# Mutations at an antibody interface with a CHC2 zinc finger protein

The target is the CHC2 zinc finger domain-containing protein from *Pelagicoccus* sp. SDUM812002, possibly a single domain of it. The binder is an antibody Fv, with a heavy and a light variable domain.

Target sequence: MGKYVNKDSVLRIKKAVEICDHIQSQFPLRRDGELLRGCSPFCGDPRNQCLAVDRTKQRFRCERTGIAGDVIEFEMRSNGIEFVEAVEMLALEYDVYIEYGRTRGFENRRRLNRQ

Starting design, heavy and light chains: VH: QVQLQQSGAELVKPGASVKLSCKASGYNFDYDIIYWVKQRPGQGLEWIGEIFTFDDDTNFNEKFKSKATLTVDKSSSTAYMQLSSLTSEDSAVYYCTRDGILNYWGQGTLVTVSA VL: DIQMTQSPASLSVSVGETVTITCRASENINGALAWYQQKQGKSPQLLVYAASELADGVPSRFSGSGSGTQYSLKINSLQSEDFGSYYCQHTYSGRYTFGGGTKLEIK

Predicted complex (target, then binder):
């Protein structure tokens, strides 16, 4: 298990995972205009509707805590895990190929100039 | 340890522009949200806007949308804010801060606009 | 935009007293409220988030409360290091508005 996931792998994750569908698979969300809303896993009152998810921007925000980001940040914060582990969990769930270390995968693509 | 180191004080003339920097260290800057806050002397705090360092997505307080431009340079782990068409109303301390439950603030940059 | 009205604007108190600072939102912000402390010449520091949750390292003499449009920060048994300025901030709807601040001074 590597300590660093290259940028192309992160971009593949973000392209493969639609944030609204991903979060909705775990937490009830309801359409509210351009946003989806639900109970935030980040604040202490599960009855509130302070989680907002923006399908166009592919971002979420917990309006009570200010915790915000994309789907990877959501996994980090909701599961209490670091960036690499969140990427690995999403890669497994969505069957996405990831590469560790910046040098070998990234440099090969640059030398080939076809990726 | 997480640090946000801001550029030094600026003395500028009305009508000019200034570019302030916020250098991050001690965490993964490539995947973060950097916020900018204004504080006029002896006055309260105003939120200016935010930038997601991964994809440069921004969100602004409408009051500052035509005044401030936010950018990042991931290779130097530095966020920038450019203020344009400076007036005496822009004389303030400007802070960068990062998102989350935990609060990390830069030390502030004093901008003085003087004829 | 949601306006935040913070009161009082200033307060002169002695060490050991209990202080309450209030913040009113122009609309329901559903507990999306934070409190910050700023000592003179320093950056703001987070005290409370989500209306009532203490940030790490904040002494238990601080407490936040409120819902809807009305919120309070309480400081029990004031200490000498507690003097400075206090700001509320809402984070509702992806926007951030600070209250006007409360300056807490030694009597």
């Amino acid at each position: 298990m590597g300590k660093y996931v290259n940028k192309d792998s992160v971009l593949r994750i973000k392209k493969a995972v639609e944030i609204c569908d991903h979060i909705q698979s775990q937490f009830p969300l309801r359409r509210d205009g351009e946003l989806l809303r639900g109970c935030s896993p980040f604040c202490g009152d599960p009855r509130n509707q302070c989680l907002a998810v923006d399908r166009t921007k592919q971002r979420f925000r917990c309006e009570r805590t200010g915790i915000a980001g994309d789907v990877i940040e959501f996994e980090m914060r909701s599961n209490g895990i670091e960036f690499v582990e969140a990427v690995e969990m999403l890669a497994l769930e969505y069957d996405v190929y990831i590469e560790y270390g910046r040098t070998r995968g990234f440099e090969n693509r640059r030398r080939l100039n076809r990726q | 340890q997480v640090q946000l180191q801001q550029s030094g004080a600026e003395l500028v003339k009305p009508g000019a522009s200034v570019k302030l920097s916020c250098k991050a260290s001690g965490y993964n800057f490539d995947y973060d949200i950097i916020y900018w806050v204004k504080q006029r002397p002896g006055q309260g705090l105003e939120w200016i806007g935010e930038i997601f360092t991964f994809d440069d997505d921004t969100n602004f307080n409408e009051k500052f949308k035509s005044k401030a431009t936010l950018t990042v340079d991931k290779s130097s782990s530095t966020a920038y804010m450019q203020l344009s068409s400076l007036t005496s109303e822009d004389s303030a301390v400007y802070y960068c801060t990062r998102d989350g439950i935990l609060n990390y603030w830069g030390q502030g940059t004093l901008v003085t606009v003087s004829a | 935009d949601i306006q935040m009205t913070q009161s009082p604007a200033s307060l002169s108190v002695s060490v050991g007293e209990t202080v309450t600072i209030t913040c009113r939102a122009s609309e329901n912000i559903n507990g999306a409220l934070a409190w910050y402390q700023q000592k003179q010449g320093k950056s703001p520091q987070l005290l409370v988030y989500a209306a009532s949750e203490l940030a790490d390292g904040v002494p238990s003499r601080f407490s936040g409360s409120g819902s809807g449009t009305q919120y309070s920060l309480k400081i029990n048994s004031l200490q000498s290091e507690d003097f400075g300025s206090y700001y509320c901030q809402h984070t509702y709807s992806g926007r951030y508005t600070f209250g006007g601040g409360t300056k807490l001074e030694i009597k």

Residues are numbered sequentially along each chain. All structures here are computed models, and the direction of every change in binding is likewise a computational prediction that no measurement has confirmed.

## The site on the target

The modelled epitope is rich in charge. R59 and R61 lie on strands, R64 and T65 on a neighbouring loop. Nearby, K14 and E73 sit on helices with the nonpolar I72 and F83, while D70 lies in a loop. In the starting design, heavy E50 and D57 form salt bridges with the strand arginines, and heavy D55 pairs with K14. Heavy Y31 hydrogen-bonds to D70 and packs against I72, E73 and F83. The light chain covers R64, T65 and E63, and its Y96 hydrogen-bonds to R61.

Each design below carries one or more mutations and is compared with the reference, the best design so far.

## Heavy I101->V

Heavy I101, in CDR-H3, makes only slight contact with target I67. The mutation trims this side chain but keeps it nonpolar.

Heavy I101->V versus the reference: predicted stronger. V101 now packs against T65. The smaller side chain possibly fits better beside this residue. The design becomes the new reference.

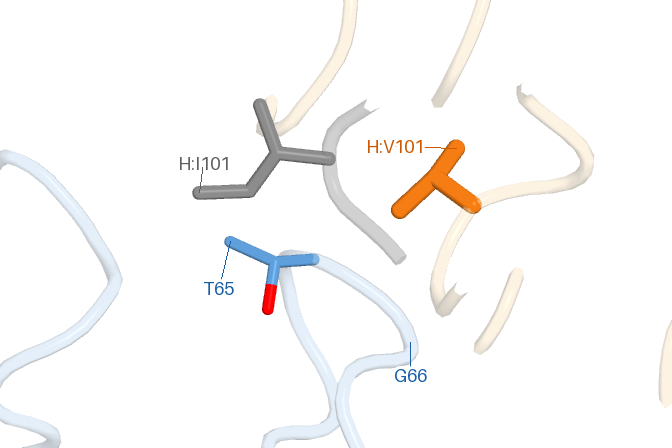
Heavy I101->V, with the old binder laid onto the new pose; old side chain gray, new one orange, target residues T65 and G66 blue. The close-ups each come from a single predicted structure, whose polar contacts are dashed; a bond that most other predictions lack is treated as absent in the text.

## Heavy G100->H + light A50->D

Heavy G100, in CDR-H3, lies lightly against T65, G66, I67 and R77. Light A50, in CDR-L2, packs on R64 and bonds to it through its backbone. Histidine adds a bulky ring at the first position, and aspartate a negative charge at the second.

The effect of the pair on binding is predicted to be strongly detrimental. The model does not place this design dependably, so no new contacts can be read from it. Added bulk at two close-fitting positions may be the problem, but the pair does not show which mutation matters. The reference is kept.

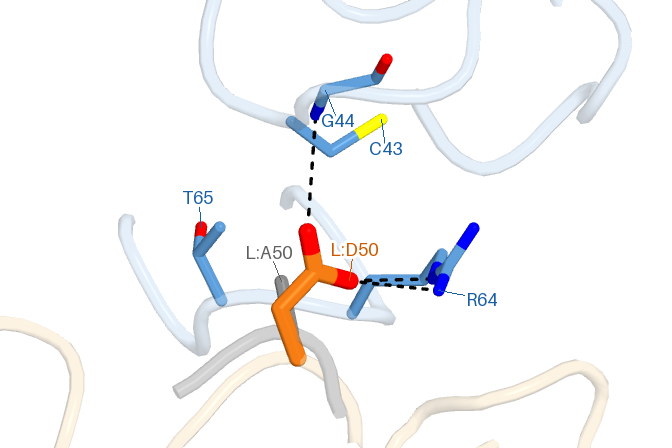
Light A50->D, with target residues C43, G44, R64 and T65.

## Heavy E50->S + heavy D55->N

Both residues belong to CDR-H2. In the reference, E50 forms a salt bridge with R61 and D55 one with R59. Serine and asparagine are polar but uncharged.

These CDR-H2 mutations in the binder are predicted to weaken binding to the target. Neither new side chain holds a steady contact, and packing by heavy I33 on A68 and by heavy F54 on L11 and K14 also disappears. The likely reason is the loss of negative charge opposite two arginines, although the separate contributions remain unknown. The reference does not change.

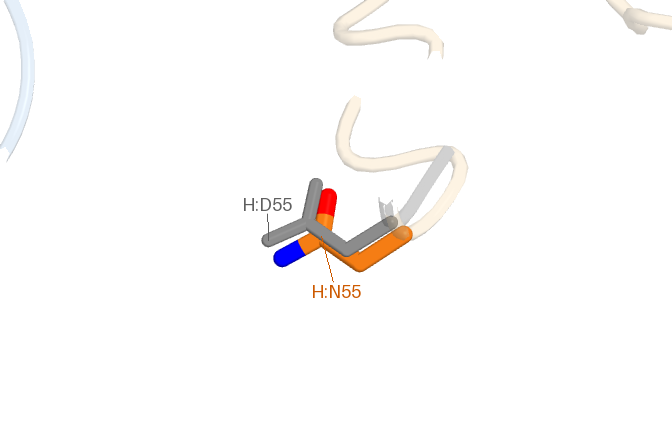
Heavy D55->N, with the old binder laid onto the new pose; no target residue is close enough to be drawn.

## Heavy Y31->K + light N30->Q

Heavy Y31, in CDR-H1, hydrogen-bonds to D70 and packs on D70, I72 and F83. Light N30, in CDR-L1, lies loosely near N48, Q49, C50 and R64. Lysine exchanges an aromatic ring for a flexible positive chain; glutamine lengthens the light-chain amide.

Consider heavy Y31->K + light N30->Q. Relative to the reference, the affinity of this binder for the target is predicted to be much lower. The modelled placement is again unreliable, so the contacts offer no explanation. A positive charge could in principle suit D70 and E73, and the pair leaves open which mutation does the harm. The design is set aside.

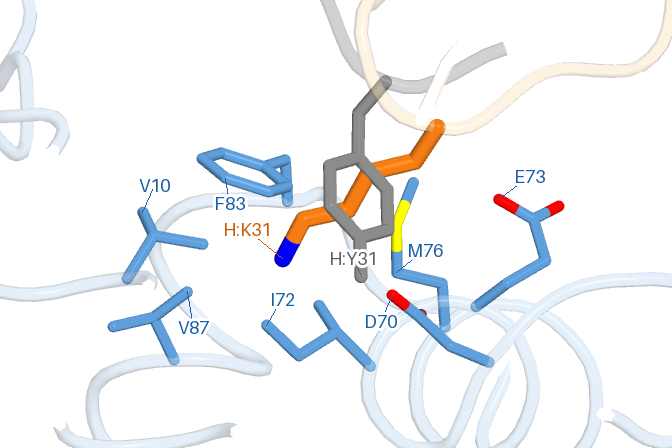
Heavy Y31->K, with the variant laid onto the earlier design's pose; target residues V10, D70, I72, E73, M76, F83 and V87 are drawn.

## Light G31->K

Light G31, in CDR-L1, has no side chain and meets R64 through a backbone hydrogen bond. Lysine introduces a long, positively charged chain beside this positively charged target residue.

In the light G31->K variant, the binder's hold on the target is predicted to be stronger. K31 packs along R64, and light N30 gains a hydrogen bond to the same arginine, while a backbone bond from light A50 is lost. The added contact surface probably outweighs the like charges. This design becomes the reference.

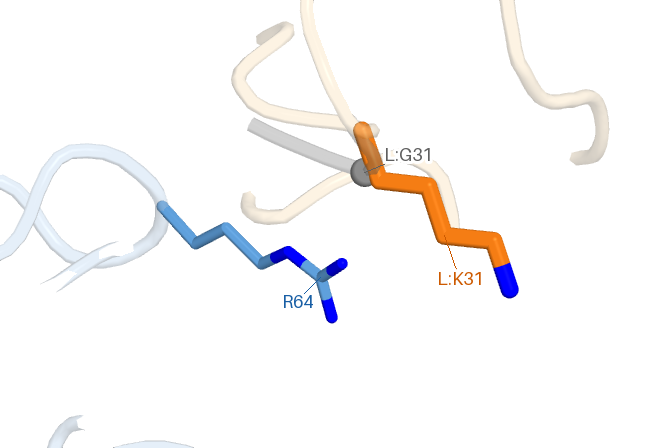
Light G31->K, with target residue R64.

## Heavy Y31->R + light Y96->F

Heavy Y31 still hydrogen-bonds to D70 and packs on D70, I72 and F83. Light Y96, in CDR-L3, now makes only slight contact with R61. Arginine brings a positive charge to the first position; phenylalanine removes a hydroxyl from the second.

With both mutations, the affinity of the binder for the target is predicted to rise. Heavy R31 forms salt bridges with D70 and E73 and keeps its packing on F83, while light F96 packs on R61. Opposite charges plausibly favor the arginine, but the gain belongs to the pair. Nearby, heavy Y35 gains a hydrogen bond to R61, and heavy F54 moves its packing from K7 and V10 to D70. Both mutations are carried forward.

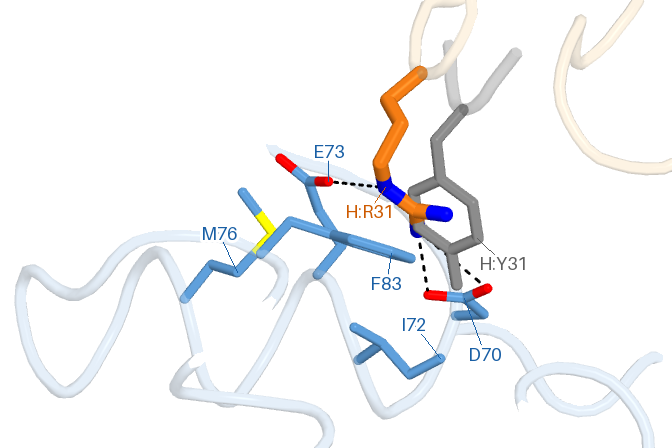
Heavy Y31->R, with target residues D70, I72, E73, M76 and F83.

## Heavy F52->Y + light S93->G

Heavy F52, in CDR-H2, packs on R59. Light S93, in CDR-L3, bonds to E63 through its backbone. The first mutation adds a hydroxyl to an aromatic ring; the second removes a small polar side chain.

Heavy F52->Y + light S93->G versus the reference: predicted equivalent. Y52 still packs on R59, and G93 keeps the backbone bond. This continuity probably accounts for the result, with a new hydrogen bond from light Y92 to R37 set against small losses around heavy D57 and N59. The reference is retained, with F52 and S93.

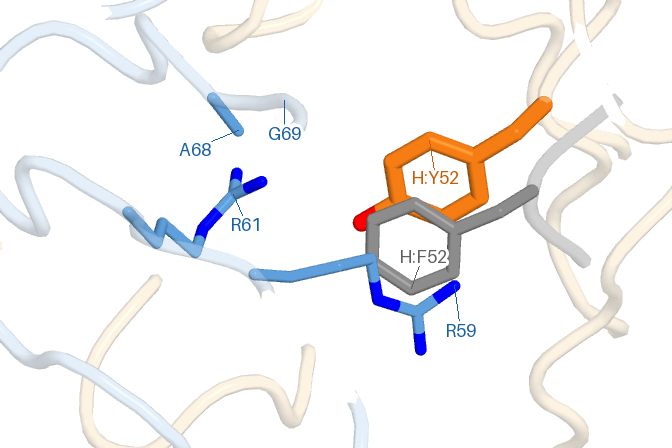
Heavy F52->Y, with target residues R59, R61, A68 and G69.

## Heavy Y35->P + heavy G100->D + light Y49->R + light G94->N

Heavy Y35 hydrogen-bonds to R61. Heavy G100 lies near T65 and G66, light Y49 near R64, and light G94 near R61 and E63, all with slight contact. The mutations introduce a proline, an acid, a base and an amide.

The combined effect on binding is predicted to be strongly detrimental. D100 forms a salt bridge with R61 and N94 hydrogen-bonds to it, yet P35 has no steady contact and R49 gains little. The binder also shifts on the target, and heavy E50 loses its salt bridge with R61. The new polar contacts apparently do not repay what is lost, though no single mutation can be blamed. The reference stands.

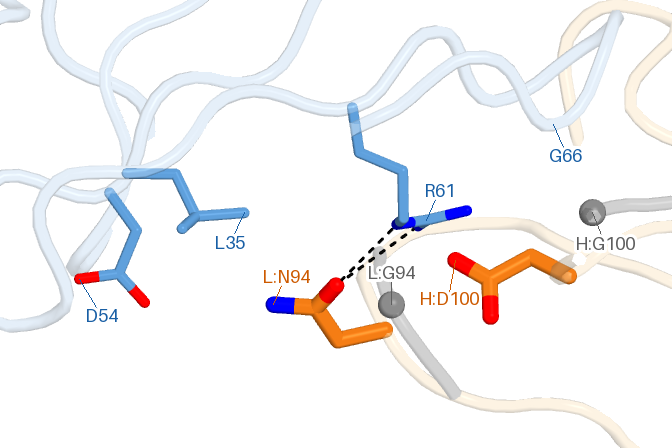
Heavy G100->D and light G94->N, with target residues L35, D54, R61 and G66.

## Light A50->V

Light A50 packs on R64. Valine keeps the position nonpolar but makes it bulkier.

This CDR-L2 mutation in the binder is predicted to weaken binding to the target greatly. V50 still packs on R64; the only listed loss is the hydrogen bond from heavy Y35 to R61. The contacts do not fully explain so large a drop, although the extra bulk may be poorly tolerated. Alanine remains in the reference.

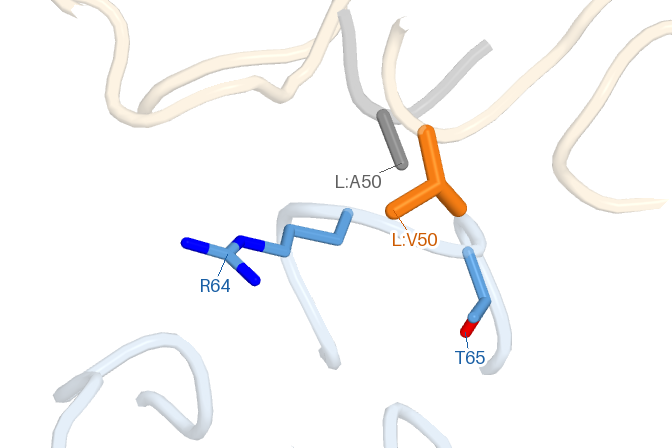
Light A50->V, with target residues R64 and T65.

## Heavy I33->Y + heavy F52->Y + heavy F54->V + light G94->F

Heavy I33 packs on A68, heavy F52 on R59, and heavy F54 on G69 and D70. Light G94 only skims R61 and E63. Two positions receive tyrosine, one a smaller nonpolar residue, and the last a large aromatic ring.

Consider the four mutations together. Relative to the reference, the affinity of this binder for the target is predicted to be raised. F94 packs across L35, A52, D54, R59, F60 and R61. Y33 hydrogen-bonds to R59, and Y52 packs on R59, G69 and D70 while its side chain bonds to the backbone of D70. V54 makes little contact. Broader aromatic packing probably outweighs the loss of the heavy E50 salt bridge with R61, but the four contributions cannot be separated. All four enter the new reference.

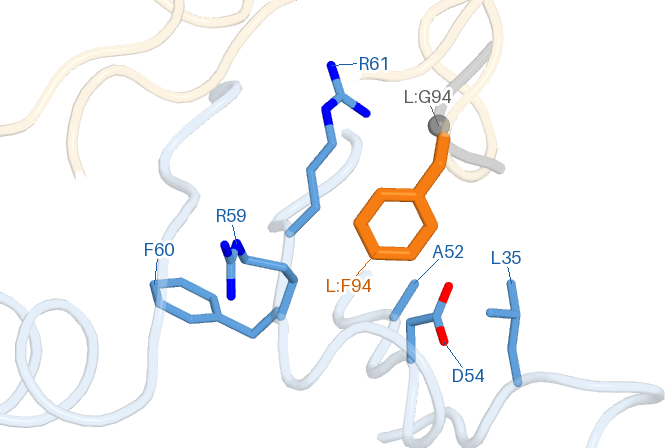
Light G94->F, with target residues L35, A52, D54, R59, F60 and R61.

## Heavy R31->T

Heavy R31 forms salt bridges with D70 and E73 and packs on F83, despite lying near the like-charged K14. Threonine is shorter and uncharged.

In the heavy R31->T variant, the binder's hold on the target is predicted to be weaker. T31 keeps the packing on F83 but forms neither salt bridge, and that loss is the likely cause. R31 stays.

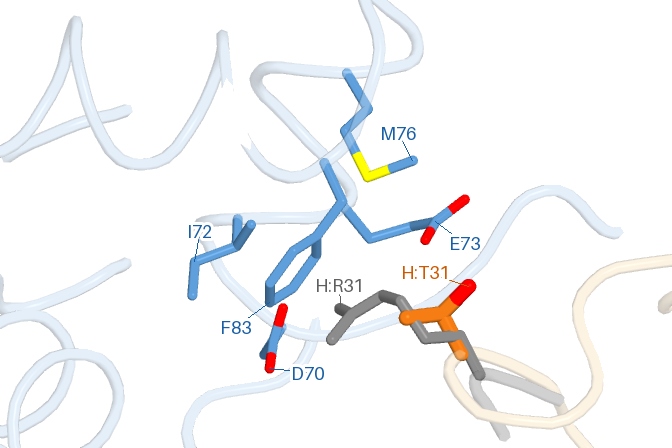
Heavy R31->T, with target residues D70, I72, E73, M76 and F83.

## Light Y49->F

Light Y49, a framework residue, packs on T65. Phenylalanine preserves the ring and removes the hydroxyl.

With light Y49->F, the affinity of the binder for the target is predicted to stay where it was. F49 lies only lightly against R64, while light S93 gains a hydrogen bond to R37. The hydroxyl seems to matter little here. The reference keeps Y49.

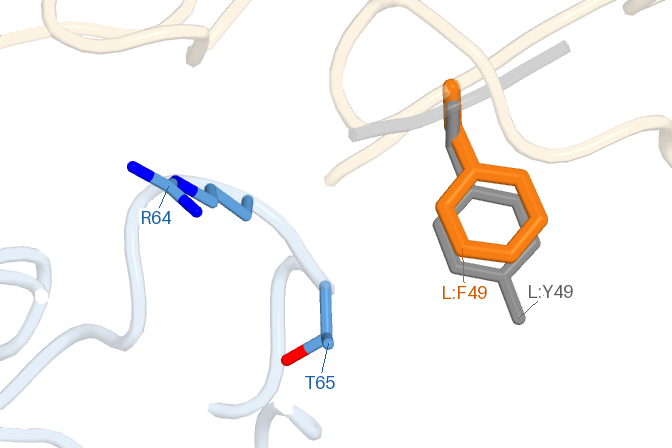
Light Y49->F, with target residues R64 and T65.

## Light Y92->F

Light Y92, in CDR-L3, packs on R37 and E63. This mutation, too, removes only a hydroxyl.

Light Y92->F versus the reference: predicted equivalent. F92 packs on the same two residues, which suggests that the ring supplies most of the useful contact. Packing by light Y49 on T65 is lost without a predicted penalty. Y92 is retained.

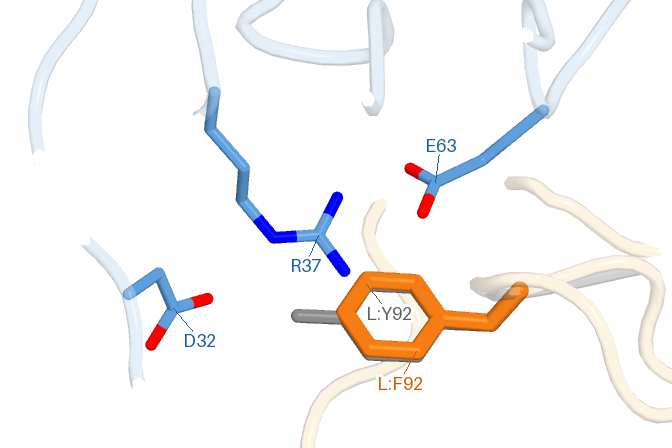
Light Y92->F, with target residues D32, R37 and E63.

## Heavy Y52->L + light N30->L

Heavy Y52 packs on R59, G69 and D70 and bonds to the backbone of D70. The side chain of light N30 bonds to the backbone of N48 and Q49 and also to R64, where the residue's own backbone bonds too. Leucine makes both positions nonpolar and removes the aromatic ring from the first.

The effect of the pair on binding is predicted to be strongly detrimental. L52 barely reaches R59. L30 packs on Q49 and keeps its backbone bond to R64, but its side chain can no longer hydrogen-bond. Lost polar and aromatic contacts are the probable cause, in proportions the pair cannot reveal. Neither leucine is carried forward.

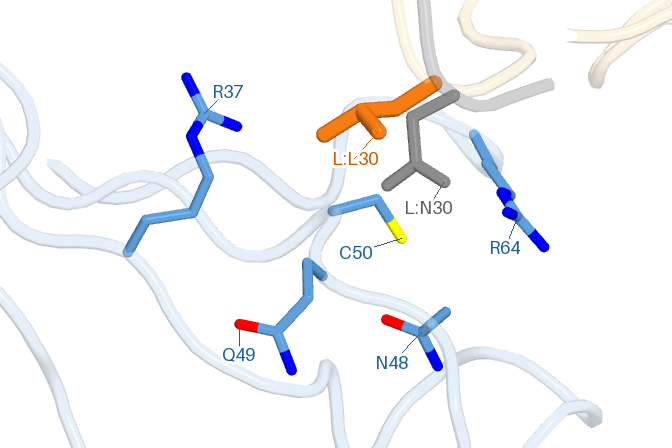
Light N30->L, with target residues R37, N48, Q49, C50 and R64.

## Light A50->S

Light A50 packs on R64 and shares a backbone-to-backbone hydrogen bond with it. Serine adds a hydroxyl with little extra size.

This CDR-L2 mutation in the binder is predicted to leave binding to the target as it is. S50 still packs on R64, although the backbone bond is no longer seen. The small size of serine may explain why it is tolerated. The reference again keeps alanine.

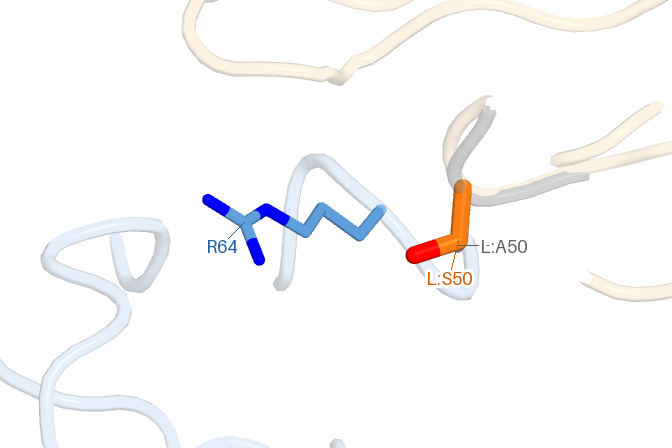
Light A50->S, with target residue R64.

## The best design

The best design overall is the reference formed by heavy I33->Y + heavy F52->Y + heavy F54->V + light G94->F, on top of the earlier accepted mutations. It is predicted to bind far better than the starting design.

Final design, heavy and light chains: VH: QVQLQQSGAELVKPGASVKLSCKASGYNFDRDYIYWVKQRPGQGLEWIGEIYTVDDDTNFNEKFKSKATLTVDKSSSTAYMQLSSLTSEDSAVYYCTRDGVLNYWGQGTLVTVSA VL: DIQMTQSPASLSVSVGETVTITCRASENINKALAWYQQKQGKSPQLLVYAASELADGVPSRFSGSGSGTQYSLKINSLQSEDFGSYYCQHTYSFRFTFGGGTKLEIK

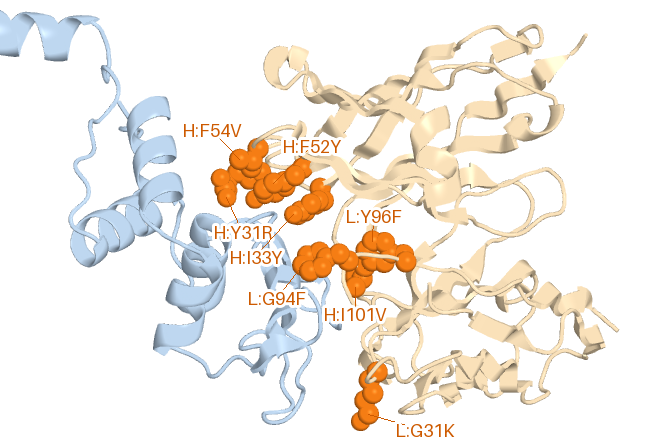
The whole final complex, target pale blue and binder pale orange, with side chains that differ from the start shown as orange spheres.

## What this target wants from a binder

The predictions favor a binder that answers the target's charges and packs broadly over its arginines. At heavy 31, arginine suits D70 and E73: replacing it with threonine alone weakens predicted binding. Lysine fails there in a pair, so positive charge may not suffice. In CDR-H2, acidic residues at 50 and 55 appear useful opposite R59 and R61, although their removal was tested only jointly and their pairings shift between models.

Aromatic side chains suit heavy 52 and light 92, 94 and 96. The evidence is clearest at light 92, where tyrosine and phenylalanine are equivalent; at the other three, every mutation came with others. Light 49 also accepts either ring.

Around R64, light 31 favors a long lysine, while light 50 should stay small: alanine and serine are equivalent, valine is much worse, and aspartate fails in a pair. Light 30 probably benefits from asparagine, since glutamine and leucine both appear in much weaker designs, each with a second mutation. At heavy 101, valine is favored over isoleucine. Heavy 100 is best left as glycine until its mutations are tested alone. Above all, the predictions advise against giving up well-placed charges, or adding bulk where the binder already sits close.